Design review: a nanobody against a Blautia JAB domain-containing protein

The target is a JAB domain-containing protein from Blautia.

Target sequence: MIARKYETRLDENGLVAFEKVWSKRMNSYNSNHQFRNPDEVYKLCKTLKLDTYAEEHVFLLIFDFKMHFKSFIEIGIGTNYACVFDRRGIAQKVLMLNAGVFIIVHNHPSGDPTPSESDIDAARKIDEIGQLIDIHMKDFMMIGSETYYSVKENEDI

Starting nanobody, numbered sequentially along its chain: EVQLQASGGGFVQPGGSLRLSCAASGYLFGWYAMGWFRQAPGKEREFVSAIGNSTGGKTYYADSVKGRFTISRDNSKNTVYLQMNSLRAEDTATYYCAPLERASSYGDVSGIKYWGQGTQVTVSS

Computed backbone of the complex, before any changes:
């Protein structure tokens, strides 16, 4: 399986461009691996070291309709913020990265994945955007050092 | 997208036990909550129990079965279970399993298009 990280920049005409930061062969996954549950997504996040950032980060993980992992992009960094900063930017990224479905992943540097009220509020708002554009949020996950919290599993939305 | 097959029904005396299984096919099983429903002849289909999409997920029970029935799931086997203890004559029904968007939304069965064949449970003295 190949994991691809993207970022957005403005090109010389002021248009949004999606640039590949890197690609990495993930040897622990078959090229056609289908992600079957939140625990498998959490293990992917640990393999990508998304749980080890010193700050709170928010990532957008892109899957096709058959749950093959395609790519990911960072959508937020912050020590003092709620996780929802740019719903327009999320919609842009899921459309341009050609998502079948997507998952939001948010790390807690404390290692405790228990969500804040702001995390749950962000999940609700992003779920609404996904429904509106018909590209559904499969889950919103907080990742800790030892486990995860899935908003869908806990029915917070 | 998820094909479901319920099994494990049979004939049992009052106070007896049965364990129902619902095997699913497909890679999406771990992304769905699951519910058990039942229908007696001449009655509407009714909710029995539901479980969230993870092994050890949040569970819900109809008042008539609380304390007697236990729902569980094993995502490695794509299977949901219903352990039925202290069975009564009024538990006689065809039992069905179905995927749910949320375990807590078990009351809205109008969106479920395919119920499968179910499994018969008969409790008789």
């Amino acid at each position: 399986m190949i994991a691809r990280k993207y970022e957005t920049r403005l090109d010389e005409n002021g248009l949004v461009a999606f640039e590949k930061v890197w690609s990495k062969r993930m040897n622990s996954y078959n090229s056609n691996h289908q992600f079957r549950n939140p625990d498998e997504v959490y293990k992917l996040c640990k393999t990508l070291k998304l749980d080890t950032y010193a700050e709170e980060h928010v990532f957008l993980l892109i899957f096709d309709f058959k749950m093959h992992f395609k790519s990911f992009i960072e959508i937020g960094i912050g020590t003092n913020y709620a996780c929802v900063f740019d719903r327009r930017g999320i919609a842009q990224k899921v459309l341009m990265l050609n998502a079948g479905v997507f998952i939001i992943v948010h790390n807690h540097p404390s290692g405790d994945p228990t969500p804040s009220e702001s995390d749950i509020d962000a999940a609700r708002k992003i779920d609404e955007i996904g429904q509106l554009i018909d590209i559904h949020m499969k889950d919103f996950m907080m990742i800790g050092s030892e486990t995860y919290y899935s908003v869908k599993e806990n029915e917070d939305i | 997208e998820v094909q479901l097959q319920a099994s494990g029904g049979g004939f049992v005396q009052p106070g007896g036990s049965l364990r129902l299984s619902c095997a699913a096919s497909g890679y999406l099983f771990g992304w769905y909550a699951m519910g058990w429903f039942r229908q007696a002849p001449g009655k509407e289909r009714e909710f029995v129990s539901a479980i969230g999409n993870s092994t050890g997920g949040k569970t819900y029970y109809a008042d008539s079965v609380k304390g007697r029935f236990t729902i569980s799931r094993d995502n490695s086997k794509n299977t949901v279970y219903l352990q039925m203890n202290s069975l009564r004559a009024e538990d006689t029904a065809t039992y069905y399993c179905a995927p749910l968007e949320r375990a807590s939304s078990y009351g809205d069965v109008s969106g479920i298009k395919y119920w499968g064949q179910g499994t018969q449970v008969t409790v008789s003295s």

All structures and binding outcomes here are computational predictions, and none has been measured.

Step 1. With Y27F/W31H, the binder is predicted to perform far worse than the starting design, which remains the current lead. In CDR1, Y27 lies against target Q34, K66 and M67. W31 hydrogen-bonds to the target backbone at F35 and R36 and nestles among R36, N37, P38, V41, M67, I103 and K138. The variant cannot be placed reliably. Histidine probably fills too little of that pocket, though the pair does not separate the two effects.

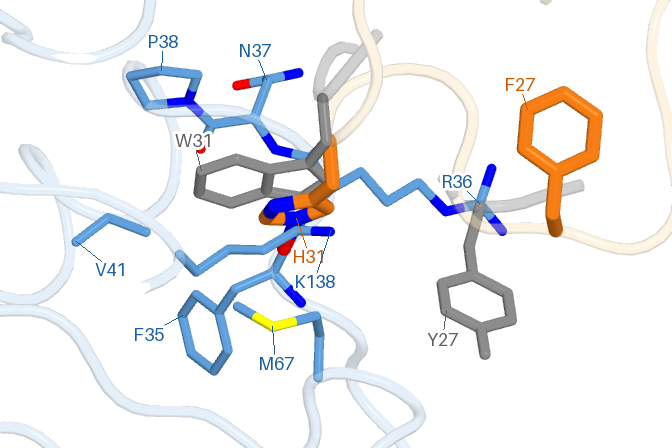
W31H and Y27F near target F35, R36, P38 and M67, with old side chains gray, new ones orange and target residues blue. Only one of the repeated predictions is pictured each time, with dashes for its possible hydrogen bonds; the text counts only contacts that most of the models share.

Step 2. R102Y/S104D is predicted to be detrimental to binding and is dropped. In CDR3, R102 hydrogen-bonds to the backbone of target E155 and I157, while S104 bonds to E155. No dependable complex emerges. Aspartate may be repelled by the target's acidic tail, but the tyrosine could also contribute.

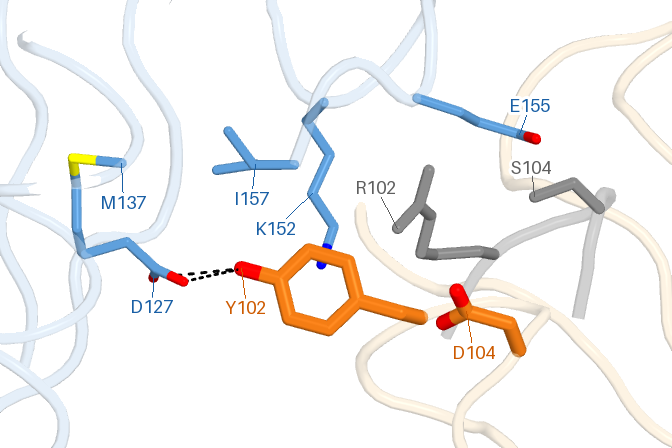
R102Y and S104D with target K152, E155 and I157.

Step 3. The modelled effect of L28S/G30D on binding is negative, so the lead stands. These CDR1 residues only graze the target, L28 at M67 and K138, and G30 at R36, N37 and P38. Such light contacts do not explain why the variant's binding mode becomes uncertain. Replacing glycine might alter the loop that presents W31.

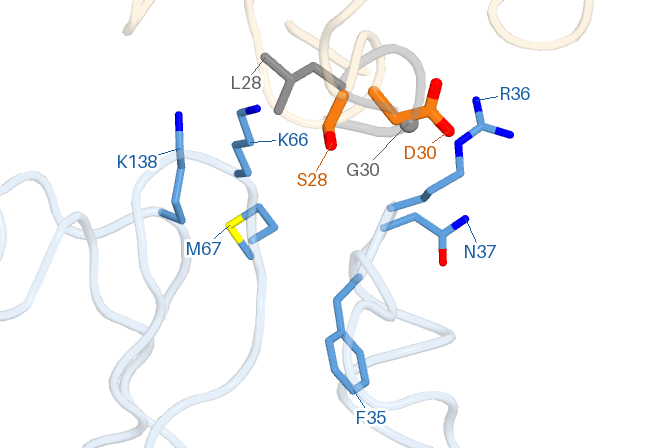
G30D and L28S with target R36, N37, M67 and K138.

Step 4. The binder bearing S54I/R102L is expected to engage the target far less tightly than the current lead, and is set aside. S54 in CDR2 rests against target E153, and R102 bonds to the tail's backbone. No trustworthy placement is found. Two hydrocarbon side chains may suit this acidic surface poorly, but neither is tested alone.

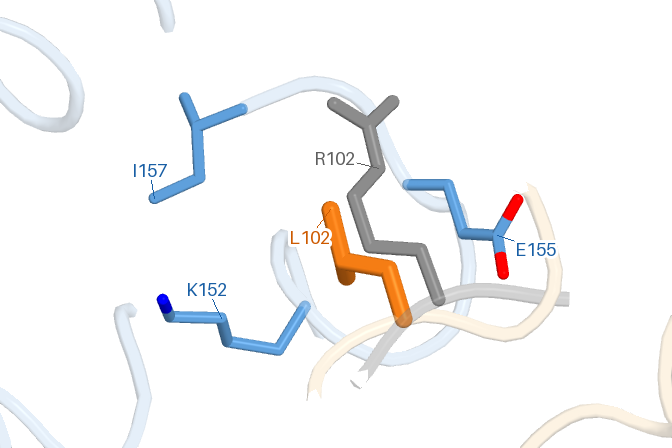
R102L with target K152, E155 and I157.

Step 5. With W31A in place, predicted binding is far worse, and W31 stays. Alanine removes the indole that spans the pocket around target P38, V41 and M67, and the complex can no longer be modelled with confidence. This single substitution marks W31 as an anchor, probably because it combines a broad nonpolar face with a hydrogen-bond donor.

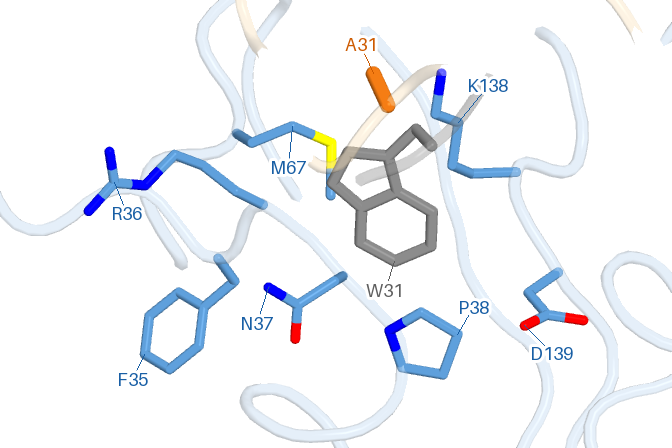
W31A with target F35, R36, P38, M67 and K138.

Step 6. Adding S54K improves the binder's predicted grip, and the variant becomes the current lead. Like serine, lysine sits against target E153, while binder framework residue Y60 loses its hydrogen bond to target E155. Positive charge beside a glutamate is a plausible reason for the gain, although no salt bridge appears.

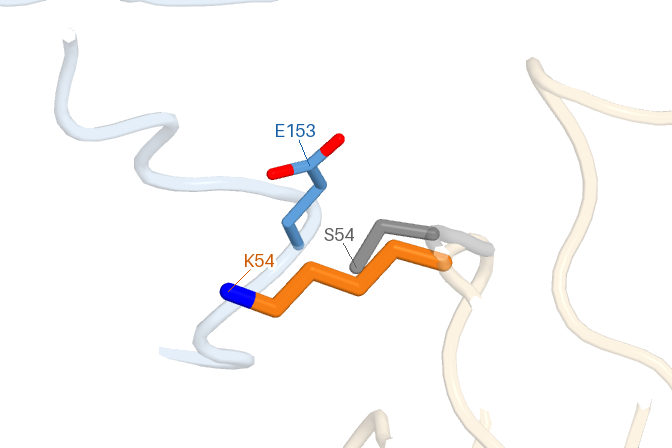
S54K beside target E153.

Step 7. With K54E/S104Q, the binder falls far short of the current lead in the prediction, and both substitutions are discarded. Position 54 now puts a negative charge where lysine met target E153, and glutamine replaces the serine bonded to target E155. The binding mode is unresolved. Charge repulsion would fit step 6, though glutamine may share the responsibility.

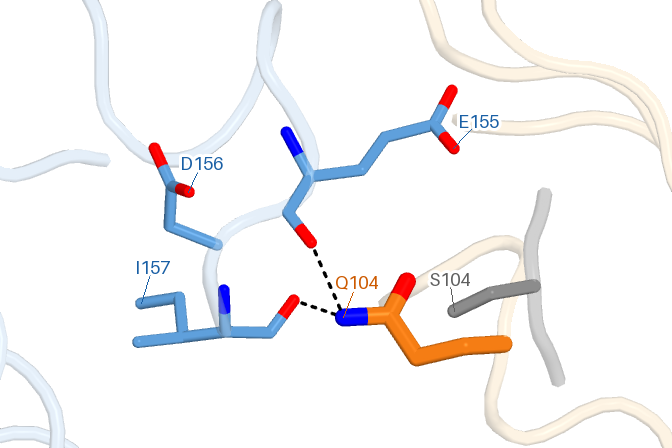
S104Q with target E155, D156 and I157.

Step 8. R102S is predicted to be about neutral for binding and is not adopted. Arginine lies against target I157 and bonds to its backbone, whereas serine bonds to target E155 instead. The new bond may offset the loss, so positive charge appears dispensable here.

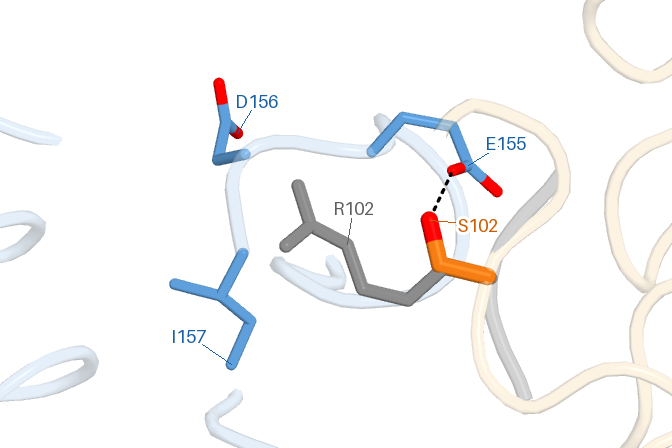
R102S with target E155, D156 and I157.

Step 9. The computed effect of S104A on binding is roughly neutral, and the lead keeps serine. Alanine gives up the side-chain hydrogen bond to target E155 but preserves the one made by its own backbone. The hydroxyl therefore seems to add little.

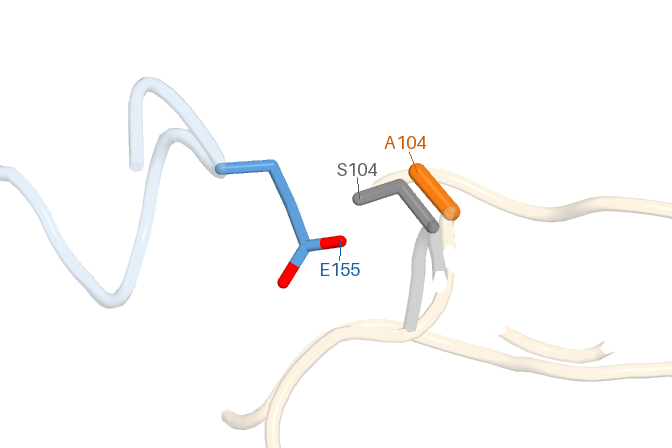
S104A beside target E155.

Step 10. The binder bearing G30N/A103L is expected to bind less tightly than the current lead and is not kept. N30 only brushes target R36 and N37. L103 presses against target E155 but loses the backbone hydrogen bond that A103 makes to it. Binder E101 also loses its salt bridge to target K152, and binder K58 and R102 lose bonds to the target backbone. New contacts, including binder L28 with target M67, apparently do not compensate. Leucine may crowd the tail, although both variants replacing G30 fare worse.

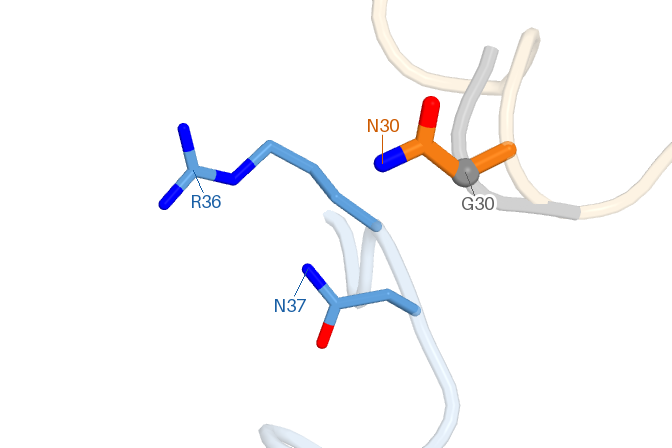
G30N with target R36 and N37.

Step 11. With Y27Q/K58H in place, predicted binding is about the same, and the lead is unchanged. Q27 keeps tyrosine's contact with target Q34 and trades K66 and M67 for R36, while binder L28 takes up the two vacated contacts. In CDR2, H58 preserves lysine's bond to the backbone of target N154 and also reaches E155. The neighboring leucine may make an aromatic ring at 27 unnecessary.

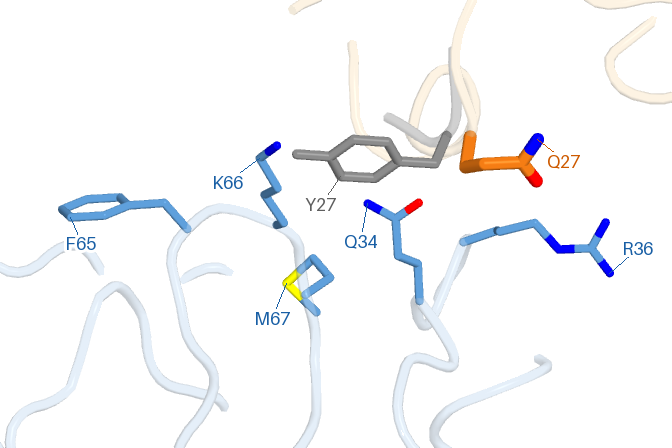
Y27Q with target Q34, R36, K66 and M67.

Step 12. Introducing Y27W/Y32H leaves the modelled grip essentially unchanged, so neither substitution is retained. W27 adds target F65 to the surface tyrosine covers. H32 loses a marginal contact with target K138, and the salt bridge from binder E101 to target K152 disappears. Either these changes matter little or they cancel.

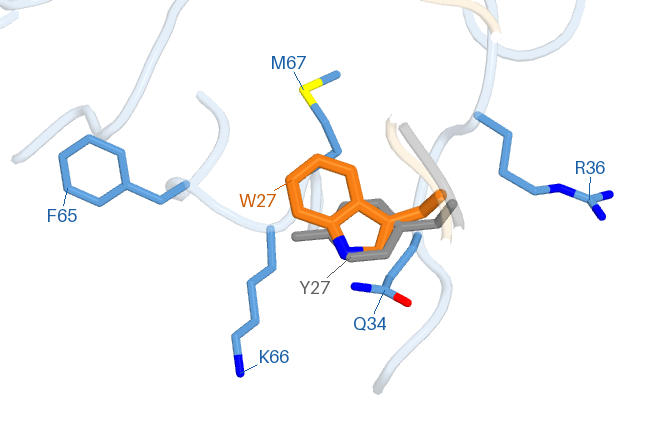
Y27W with target Q34, F65, K66 and M67.

Step 13. With N53M/S110A, the binder is predicted to outperform the current lead and replaces it. In CDR2, N53 rests only on target E153, while methionine also reaches P38 and K152. Binder W31 gains target D139, and binder K58 loses its bond to target N154. Position 110 in CDR3 makes no lasting target contact before or after. Methionine's flexible, nonpolar reach between two target helices is the likelier cause, though it is not isolated.

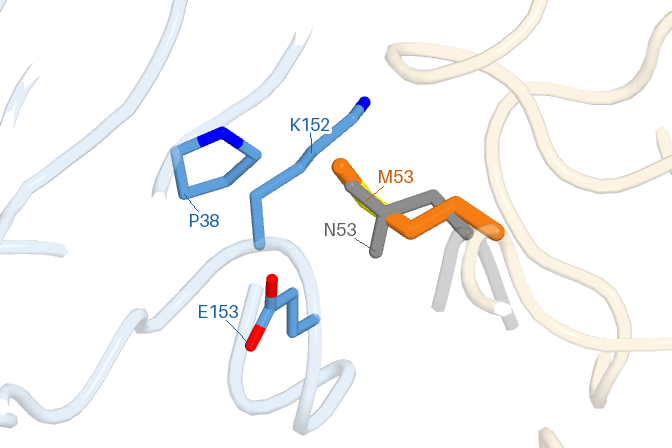
N53M with target P38, K152 and E153.

Step 14. Y27M/R102K is predicted to benefit binding, and the variant takes over as the current lead. M27 gives up all of tyrosine's steady contacts, while binder L28 settles onto target Q34 and M67. K102 still lies along target E155 and I157 but keeps only the I157 backbone bond of arginine's two. The contacts do not clearly explain the gain, and neither substitution can be credited alone.

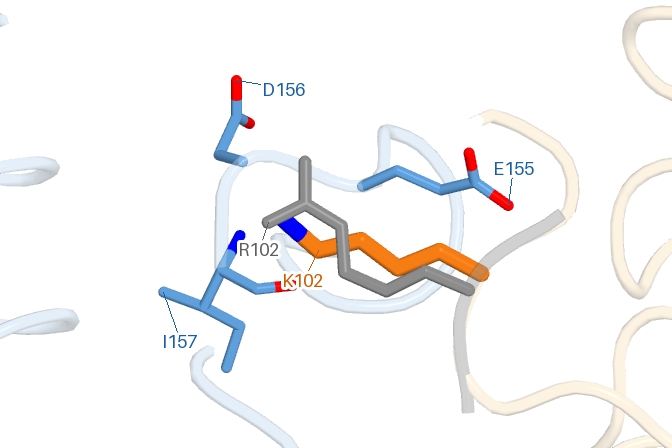
R102K with target E155, D156 and I157.

Step 15. The predicted effect of Y32D/S104R on binding is negative, and the pair is dropped. D32 loses tyrosine's faint contact with target K138. R104 keeps its own backbone bond to target E155, lies against that residue and bonds to its backbone, but serine's side-chain bond is gone and binder K102 loses contact with E155. Arginine may displace its neighbor, or aspartate may disturb CDR1.

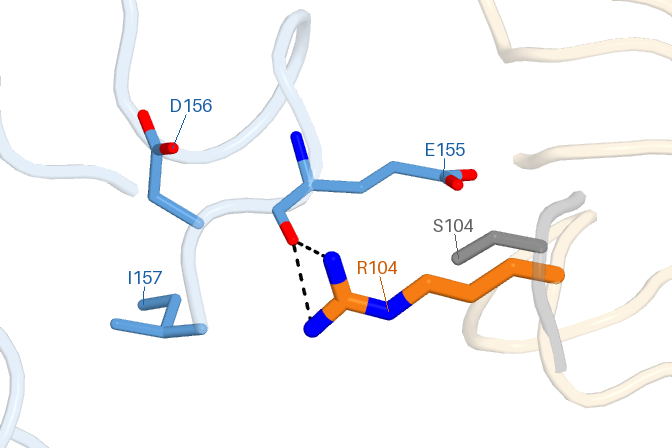
S104R with target E155, D156 and I157.

The best design overall comes from step 14 and carries Y27M/N53M/S54K/R102K/S110A. Its interface is modelled with confidence, and it is predicted to bind far better than the starting nanobody.

Final sequence: EVQLQASGGGFVQPGGSLRLSCAASGMLFGWYAMGWFRQAPGKEREFVSAIGMKTGGKTYYADSVKGRFTISRDNSKNTVYLQMNSLRAEDTATYYCAPLEKASSYGDVAGIKYWGQGTQVTVSS

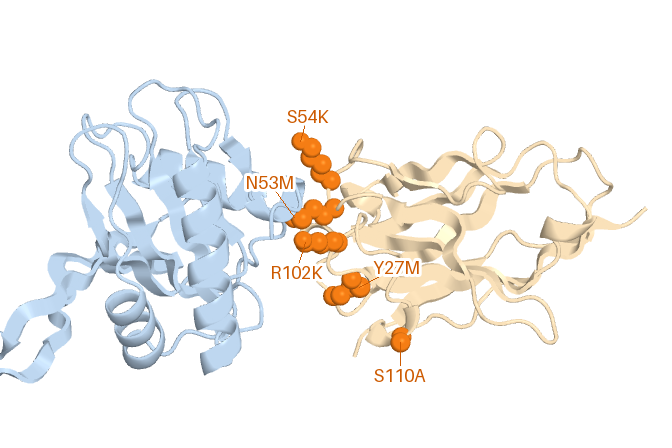
The final complex, with the target pale blue, the binder pale orange and side chains that differ from the start as orange spheres.

The predictions favor, above all, tryptophan at binder position 31, filling the target pocket around P38, V41 and M67 and bonding to the backbone of F35 and R36. Beside it, binder L28 covers target Q34 and M67, while position 27 accepts varied side chains. In CDR2 they favor methionine at 53, reaching target P38, K152 and E153, and lysine at 54, which helps on its own although it is not among the final design's main contacts.

In CDR3, E101 pairs with target K152, and binder residues 102 to 104 hold the tail at E155 and I157, largely through backbone hydrogen bonds. The predictions favor lysine, arginine or serine at 102, alanine at 103, and serine or alanine at 104. The clearest thing to avoid is shrinking W31. On the weaker evidence of paired substitutions, they also disfavor replacing G30, acidic residues at 54 or 104, leucine or tyrosine at 102, and bulky side chains at 103 or 104.